# Editing an antibody against a pentapeptide repeat protein from *Clostridioides difficile*

The target is a pentapeptide repeat-containing protein from *Clostridioides difficile*, possibly one domain of it, and the binder is an antibody Fv with a heavy and a light chain.

Target sequence: MIGVRFDDCILKNVLFKDVLAKYSNFSFSKFKIVSILDSNFENSVFQEVKGDNLVFEYTNLKKANFNGTKLSGIDFTTNNIEGIEIGIDDIRGAIFDVSQAIDLTKLMGIIIK

Starting design: VH: QVQLVQSGAEVKKPGASVKVSCKASGYTLTSFYISWVRQAPGQGLEWMGVIYPVGYARYAQKLQGRVTMTTDTSTSTAYMELRSLRSDDTAVYYCARVLHRRFDVWGQGTTVTVSS VL: DIQMTQSPSSLSASVGDRVTITCRASEDVRSHVSWYQQKPGKAPKLLIYAASNLQTGVPSRFSGSGSGTDFTLTISSLQPEDFATYYCQQIYRLSTFGQGTKLEIK

Computed backbone of the complex, before any changes:
Amino acid sequence: MIGVRFDDCILKNVLFKDVLAKYSNFSFSKFKIVSILDSNFENSVFQEVKGDNLVFEYTNLKKANFNGTKLSGIDFTTNNIEGIEIGIDDIRGAIFDVSQAIDLTKLMGIIIK
Amino acid sequence: QVQLVQSGAEVKKPGASVKVSCKASGYTLTSFYISWVRQAPGQGLEWMGVIYPVGYARYAQKLQGRVTMTTDTSTSTAYMELRSLRSDDTAVYYCARVLHRRFDVWGQGTTVTVSS
Amino acid sequence: DIQMTQSPSSLSASVGDRVTITCRASEDVRSHVSWYQQKPGKAPKLLIYAASNLQTGVPSRFSGSGSGTDFTLTISSLQPEDFATYYCQQIYRLSTFGQGTKLEIK
């Protein structure tokens, strides 16, 4: 699924498990019950996605783009989020562990010593 | 208020199957993240598996091949079926809601007795 | 499977005592540990999640600490209603419970 385009789509009750989907594009899509498990979505784009019940577990989200996507209730703690792109207003209510939270402070220009 | 109500006690013979239900009320059906946990008499808690909203399930390795977890979104009900029952499957079986990786709401438990 | 080893397996204490229960994971589970209280004939009740966060409605005398492989549940001043069995749980990779710690009145 490398570079696959699902932009401006409706995804309902969809499972992505053990999928290689680097550079995939889901921008402006509507999600209703979507689970992404044990997969590689490095550099994927989830810009301006709307919906609920979005689950990521054990997934590589390195450099993935979530700008404009509300992340409240989404648990990122089992995922690789290095270099993830997230808008400050979209991060409210998302769940991260301590080391991930430190990485995210760089989005706000905070210097950690 | 969120509640999980389980089906009643069951008595089974070795080799049979049991299917326990867990009905959710008091929250939206868009989220059906249910885990199952059992407890043999006088023993500790044993995690059995979890079912995701999409209908995919993950199981404890010990039970792989003997357990099936499903949901029916139209009735807000989760099911756990355990096959090829043995006497050491005698336990109280619980369902629990998984919210942000915590089991915050539990069903009342269902006693399953396996005896010859 | 990640194994969770609780200690002690049982303990006797008096009202007002400070009680500490420990849990060790067989591998790094970061902070993905929860603690539960269970009374006879009842379902478990969540006390602590993510190692140190107090669940809503749980008295502040309960606290949790730890990360990686070593975790602790502390009751700062034991009350009569705290006599129960306590379980730790990792939820980092699938899930596993500890064997339990029975806390009894002396």

Residues are numbered sequentially along each chain, so the numbers may differ from standard antibody schemes. Every structure here is modelled, and every gain or loss in binding is a computer's forecast, not a laboratory observation.

The site on the target combines three kinds of surface. One is greasy, built from V14, L15, L37 and V55, with K17 close by. Another is acidic, with D38, E57 and D75. The third is mostly polar loop, including N53, Y58, G73, T77 and T78. In the starting design, the first two heavy-chain binding loops, H1 and H2, cover the greasy patch and reach E57. The third heavy loop, H3, and the light chain sit over Y58 and the polar loops.

Each design below changes one residue of the reference, the best design so far by prediction. An edit that improves the prediction joins the reference, and any other is dropped.

## 1. What happens if heavy P53 becomes arginine?

The edit is heavy P53R, in loop H2, and the design is predicted to bind more weakly than the reference, so proline stays. P53 only grazes the target's N13, I33 and N53. The model cannot settle on a position for the arginine that replaces it. A likely reason is size: a long, flexible, charged side chain takes the place of a small, rigid one.

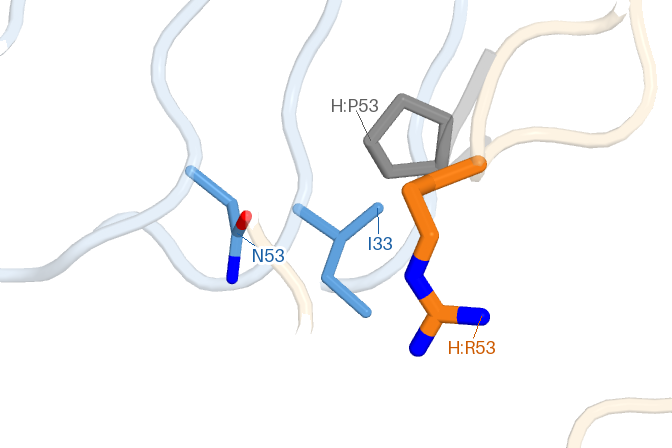
Heavy P53R, with the old side chain in gray, the new one in orange and target residues I33 and N53 in blue. In every panel, a dashed line is a polar contact in that particular model; the text counts only contacts that most of the models share.

## 2. Can threonine stand in for heavy V54?

With heavy V54T, the design is predicted to bind much more weakly, and the reference is unchanged. V54, at the heart of H2, nestles against the target's N13, V14, L15 and S35. Threonine is nearly the same size, yet the model finds no reliable placement for it. Since the main difference is a hydroxyl in place of a methyl group, the loss probably reflects a polar group set against V14 and L15.

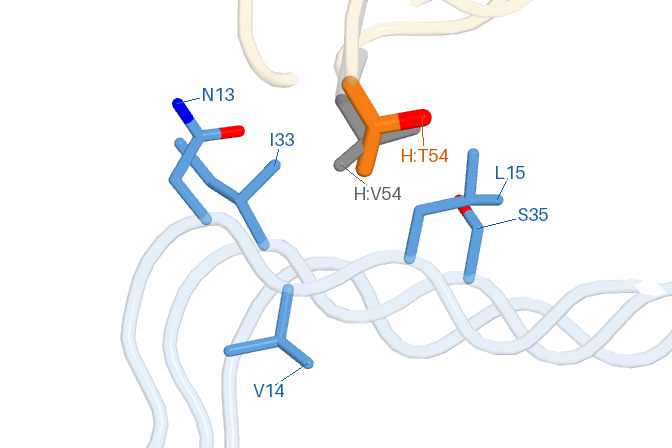
Heavy V54T beside target residues N13, V14, L15, I33 and S35.

## 3. Does heavy T30 need its extra methyl group?

The edit heavy T30S trims that methyl away, and the score barely moves: the design is predicted to bind about as well as the reference, which stays as it is. T30 lies in H1, where its backbone hydrogen-bonds to the target's N53. Serine keeps that bond. The contact belongs to the backbone, which probably explains why a small change in the side chain matters so little.

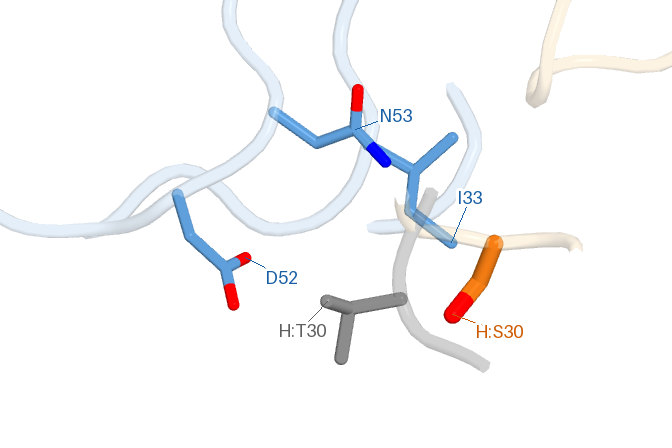
Heavy T30S near target residues I33, D52 and N53.

## 4. Is the hydroxyl of heavy Y52 important?

Heavy Y52F removes the hydroxyl and keeps the ring. The edit is predicted to destabilize the complex severely, so tyrosine remains. In the reference, Y52 in H2 lies against the target's L37, V55 and E57 and also hydrogen-bonds to E57. Phenylalanine cannot make that bond through its side chain, and the model no longer places the residue with confidence. The hydroxyl's partnership with E57 is the likely loss.

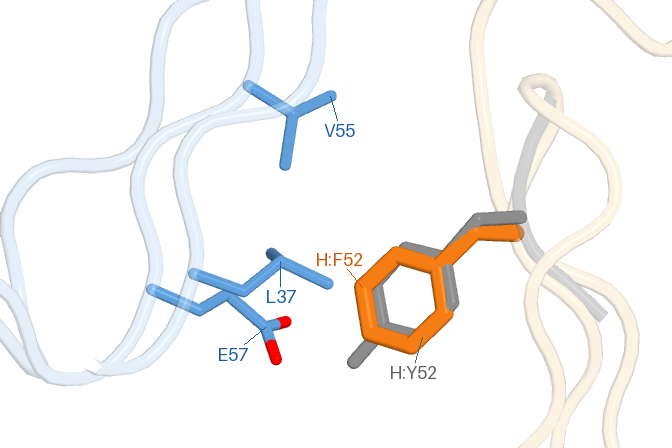
Heavy Y52F with target residues L37, V55 and E57.

## 5. What does a larger aromatic do at light Y92?

Light Y92W is superior by the score, a plain improvement, and tryptophan enters the reference. Y92 sits in L3, the light chain's third loop, and its backbone hydrogen-bonds to the target's Y58. Tryptophan keeps that bond and adds packing against the target's T78. Nearby, heavy R101 gains a hydrogen bond to Y58, while light H32 gives up its packing on T77. The broader ring surface over T78 plausibly accounts for the gain.

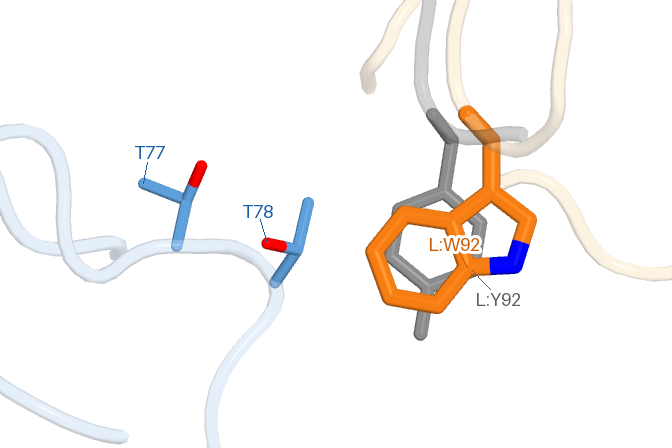
Light Y92W beside target residues T77 and T78.

## 6. Can heavy R101 be a tyrosine?

The edit heavy R101Y is predicted to weaken binding, and the reference keeps its arginine. From H3, R101 forms a salt bridge with the target's E57 and a hydrogen bond to Y58. Tyrosine turns to T77 instead, with a hydrogen bond and some packing, and light H32 also gains a hydrogen bond to T77. These new contacts do not make up the difference, perhaps because a neutral side chain cannot pair with the charge on E57.

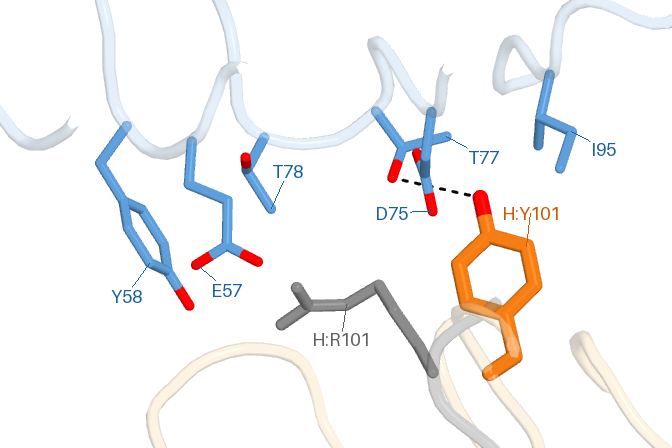
Heavy R101Y among target residues E57, Y58, D75, T77, T78 and I95.

## 7. Is a positive charge enough at heavy R101?

Heavy R101K tests the same position with the charge kept. It too is inferior by the score, so arginine stays. Lysine loses both the salt bridge to the target's E57 and the hydrogen bond to Y58, and is left with only light contact to D75, T77 and T78. Light H32 regains its packing on T77, without rescuing the prediction. Charge alone seems insufficient here; arginine's broader, flat charged group may be better at serving both partners.

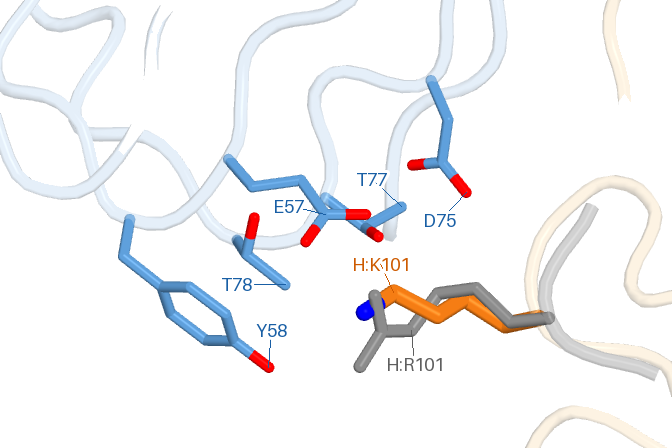
Heavy R101K among target residues E57, Y58, D75, T77 and T78.

## 8. What if heavy R58 becomes phenylalanine?

With heavy R58F, the design is predicted to bind far more weakly, and the edit is dropped. R58, in H2, forms salt bridges with two acidic target residues, D38 and E57. Phenylalanine has no charge to offer either of them, and its position in the model is uncertain. Leaving two acids without their positive partner is the probable cost.

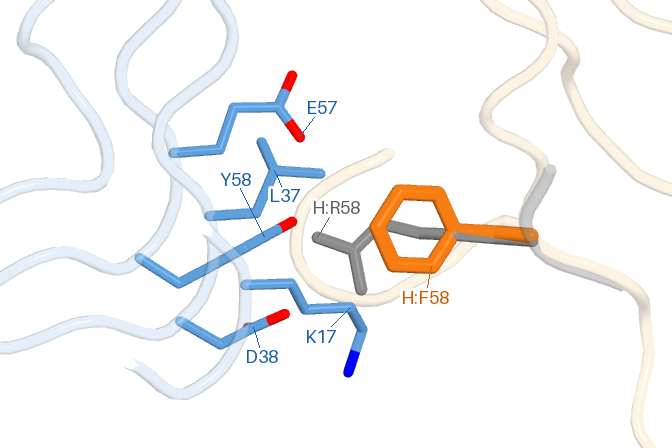
Heavy R58F laid onto the earlier design's pose, with target residues K17, L37, D38, E57 and Y58.

## 9. Does heavy P53 do better as a flat aromatic?

This time the edit at that H2 position is heavy P53F, and it is predicted to destabilize the complex, so the reference does not change. Proline rests on the target's N53, whereas phenylalanine moves to I33. Around it, heavy Y56 gains a hydrogen bond to K17 and light H32 packs on T77, but heavy Y33 loses its hydrogen bond to E57 and heavy V54 its packing on V14. As with arginine, the side chain may simply be too bulky for this spot.

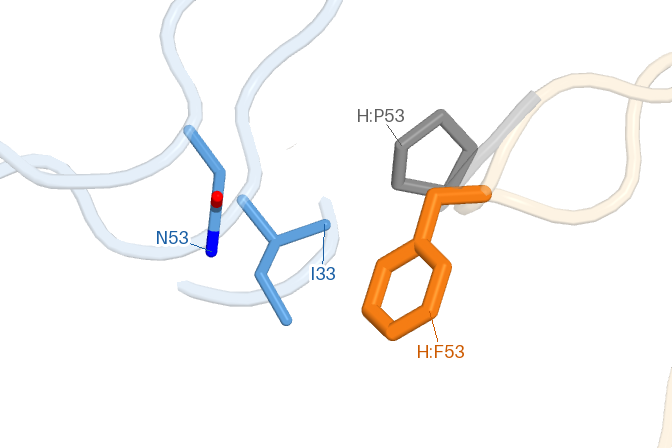
Heavy P53F beside target residues I33 and N53.

## 10. Can heavy S31 be put to work as a tyrosine?

The edit heavy S31Y leaves predicted binding essentially where it was, and serine is retained. S31, in H1, merely brushes the target's N53. Tyrosine does much more on paper: it packs against D52 and N53 and hydrogen-bonds to D52. The contacts do not show why this earns nothing. One possibility is that bonds at a polar, water-exposed edge replace equally good bonds to water.

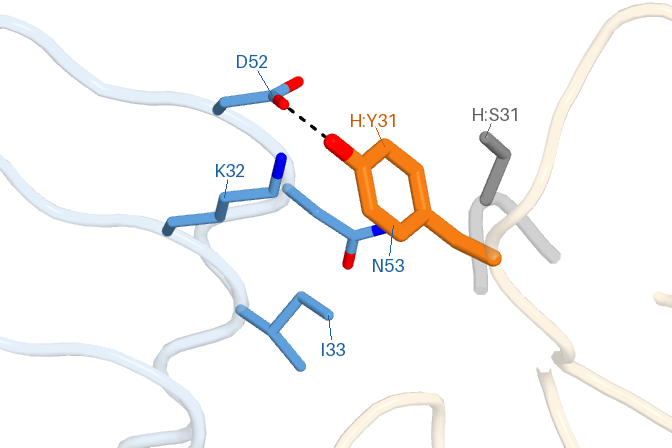
Heavy S31Y near target residues K32, I33, D52 and N53.

## 11. And what about a greasy side chain at heavy S31?

Heavy S31L scores about level with the reference, which again stands. Leucine touches the target's N53 as lightly as serine does. A greasy side chain finds no greasy partner here, which fits the flat result. Across both edits, the position looks tolerant.

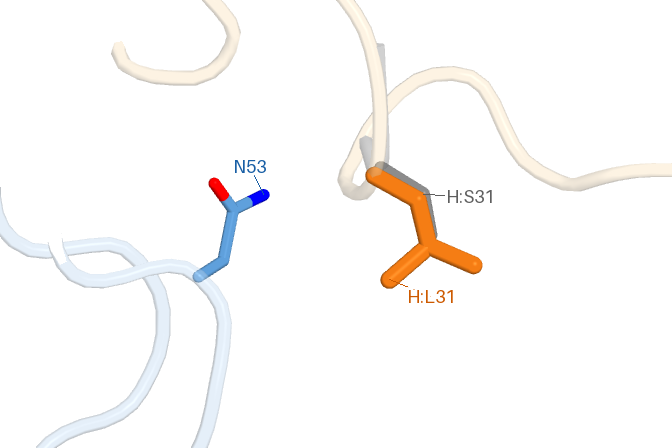
Heavy S31L beside target residue N53.

## 12. Can heavy Y52 lose its ring but keep a hydroxyl?

That is heavy Y52S, the counterpart of the earlier phenylalanine edit, and it is also predicted to bind far more weakly. Tyrosine stays. It packs on the target's L37 and E57 and hydrogen-bonds to E57, while the much smaller serine has no dependable position in the model. Taken together, the two edits suggest that this H2 residue needs both parts of tyrosine, the ring and the hydroxyl at its tip.

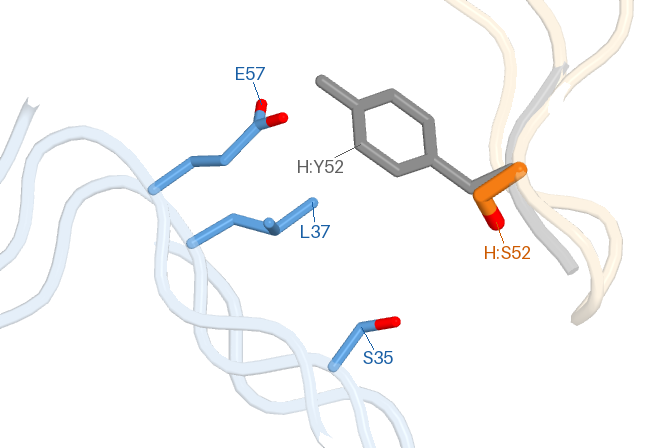
Heavy Y52S laid onto the earlier design's pose, with target residues S35, L37 and E57.

## 13. Does heavy Y33 need to be aromatic?

Heavy Y33Q is predicted to bind more tightly than the reference, and glutamine is carried forward. Y33, in H1, packs on the target's V55 and hydrogen-bonds to E57. Glutamine gives up the packing and keeps the hydrogen bond. The ring therefore seems dispensable, although the contacts do not explain why losing it should actually help.

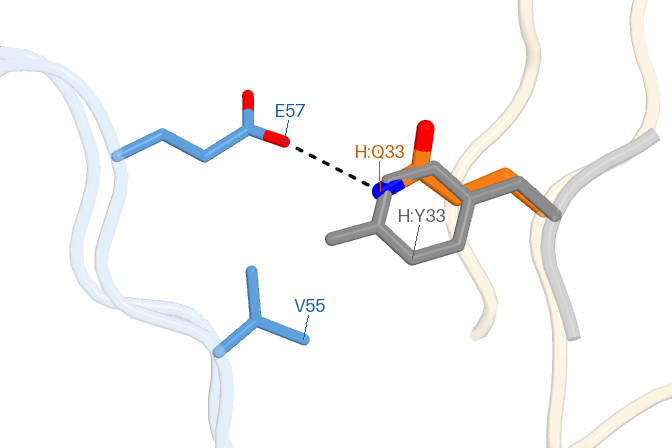
Heavy Y33Q with target residues V55 and E57.

## 14. Is heavy Y56 equally open to glutamine?

The edit heavy Y56Q is predicted to destabilize the complex strongly, and the reference keeps tyrosine. From H2, Y56 packs across the target's L15, K17 and L37. Glutamine still touches L15 and K17 but no longer L37. A smaller, polar side chain is probably a poor substitute for an aromatic ring on this greasy patch.

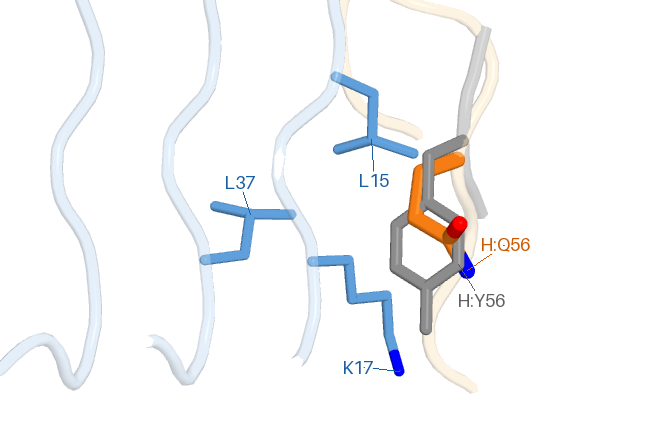
Heavy Y56Q with target residues L15, K17 and L37.

## 15. Would a negative charge at heavy Y56 pair with the target's lysine?

It does pair, but heavy Y56E is still inferior by the score, and the edit is not kept. Glutamate forms a salt bridge with the target's K17 and packs on L15 and K17, yet contact with L37 is gone, as it was with glutamine. Heavy R58 also loses its salt bridge with E57 and its packing on Y58. The new charge pair probably cannot repay the loss of the ring and the disturbance around it.

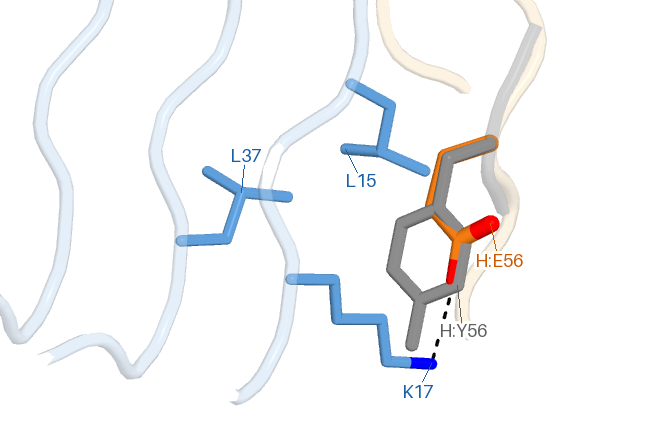
Heavy Y56E with target residues L15, K17 and L37.

## 16. Can light H32 shrink to asparagine?

With light H32N, the design is predicted to bind more weakly, so histidine remains. H32 lies in L1, the light chain's first loop, and makes only slight contact with the target's T77 and T78. Asparagine makes no lasting contact at all. It is smaller and lacks the ring, which may leave it short of the threonines.

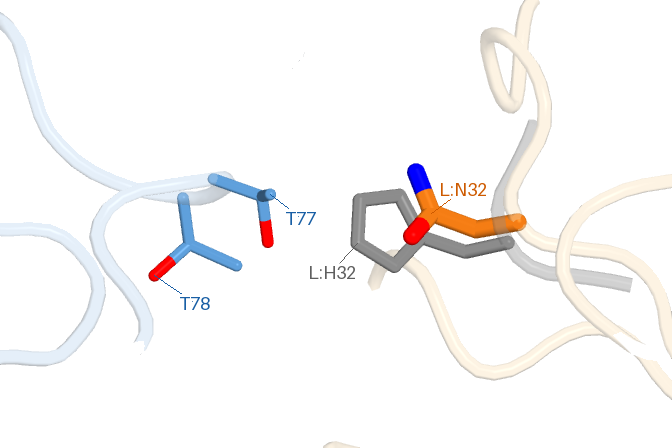
Light H32N near target residues T77 and T78.

## 17. What does a charge do at heavy L99?

Heavy L99K is predicted to stabilize the complex, a plain gain, and lysine joins the reference. L99 sits in H3 but has no lasting contact with the target, and neither does the lysine. The contacts therefore offer no explanation. A charged side chain may be more at ease than a greasy one where nothing covers it, but that is only a guess.

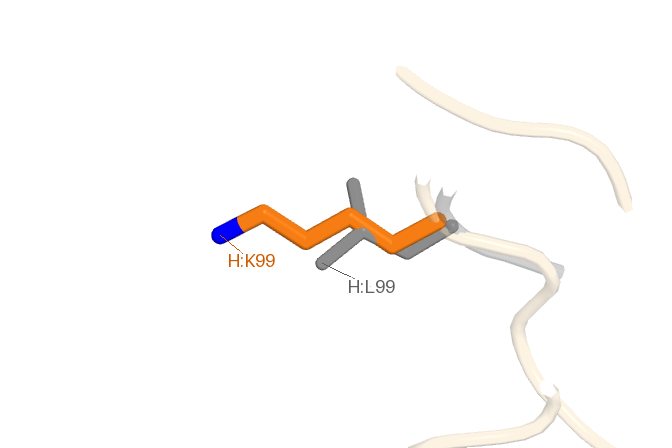
Heavy L99K, with no target residue close enough to be drawn.

## The final design

The best design carries light Y92W, heavy Y33Q and heavy L99K. It is predicted to bind far more tightly than the starting design, and the model is moderately confident of its interface.

Final design: VH: QVQLVQSGAEVKKPGASVKVSCKASGYTLTSFQISWVRQAPGQGLEWMGVIYPVGYARYAQKLQGRVTMTTDTSTSTAYMELRSLRSDDTAVYYCARVKHRRFDVWGQGTTVTVSS VL: DIQMTQSPSSLSASVGDRVTITCRASEDVRSHVSWYQQKPGKAPKLLIYAASNLQTGVPSRFSGSGSGTDFTLTISSLQPEDFATYYCQQIWRLSTFGQGTKLEIK

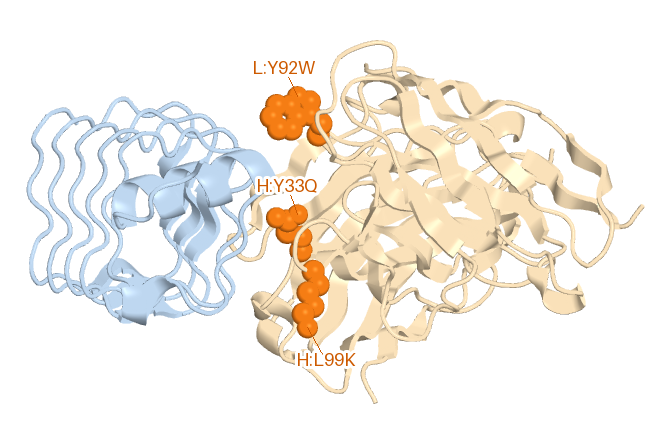
The whole final complex, with the target in pale blue, the binder in pale orange and the changed side chains as orange spheres.

## What this target wants from a binder

The predictions favor a heavy chain that does most of the work through H2. Against the greasy patch, they favor a small, fully nonpolar side chain at heavy 54, where even threonine fares badly, and an aromatic one at heavy 56, where neither glutamine nor glutamate holds L37. Heavy 52 favors a complete tyrosine, since removing either its hydroxyl or its ring is costly.

The acidic residues call for arginine. Heavy R58 reaches D38 and E57, and phenylalanine fails there, though lysine is untested. Heavy R101 serves E57 and Y58, and there lysine is no substitute.

Around T77 and T78, a broad tryptophan at light 92 is favored, and histidine at light 32 is preferred to asparagine. At heavy 33, glutamine's hydrogen bond to E57 suffices without a ring.

At the edges, heavy 53 is best left as compact proline, since both larger replacements lose ground. Heavy 30 accepts serine, and heavy 31 accepts tyrosine or leucine, but none of these brings a gain. Lysine at heavy 99 helps for reasons the contacts do not reveal.

What to avoid is polarity against V14 and L15, the loss of positive charge facing D38 and E57, and the assumption that a new contact always pays. Several edits here gain contacts without improving the prediction.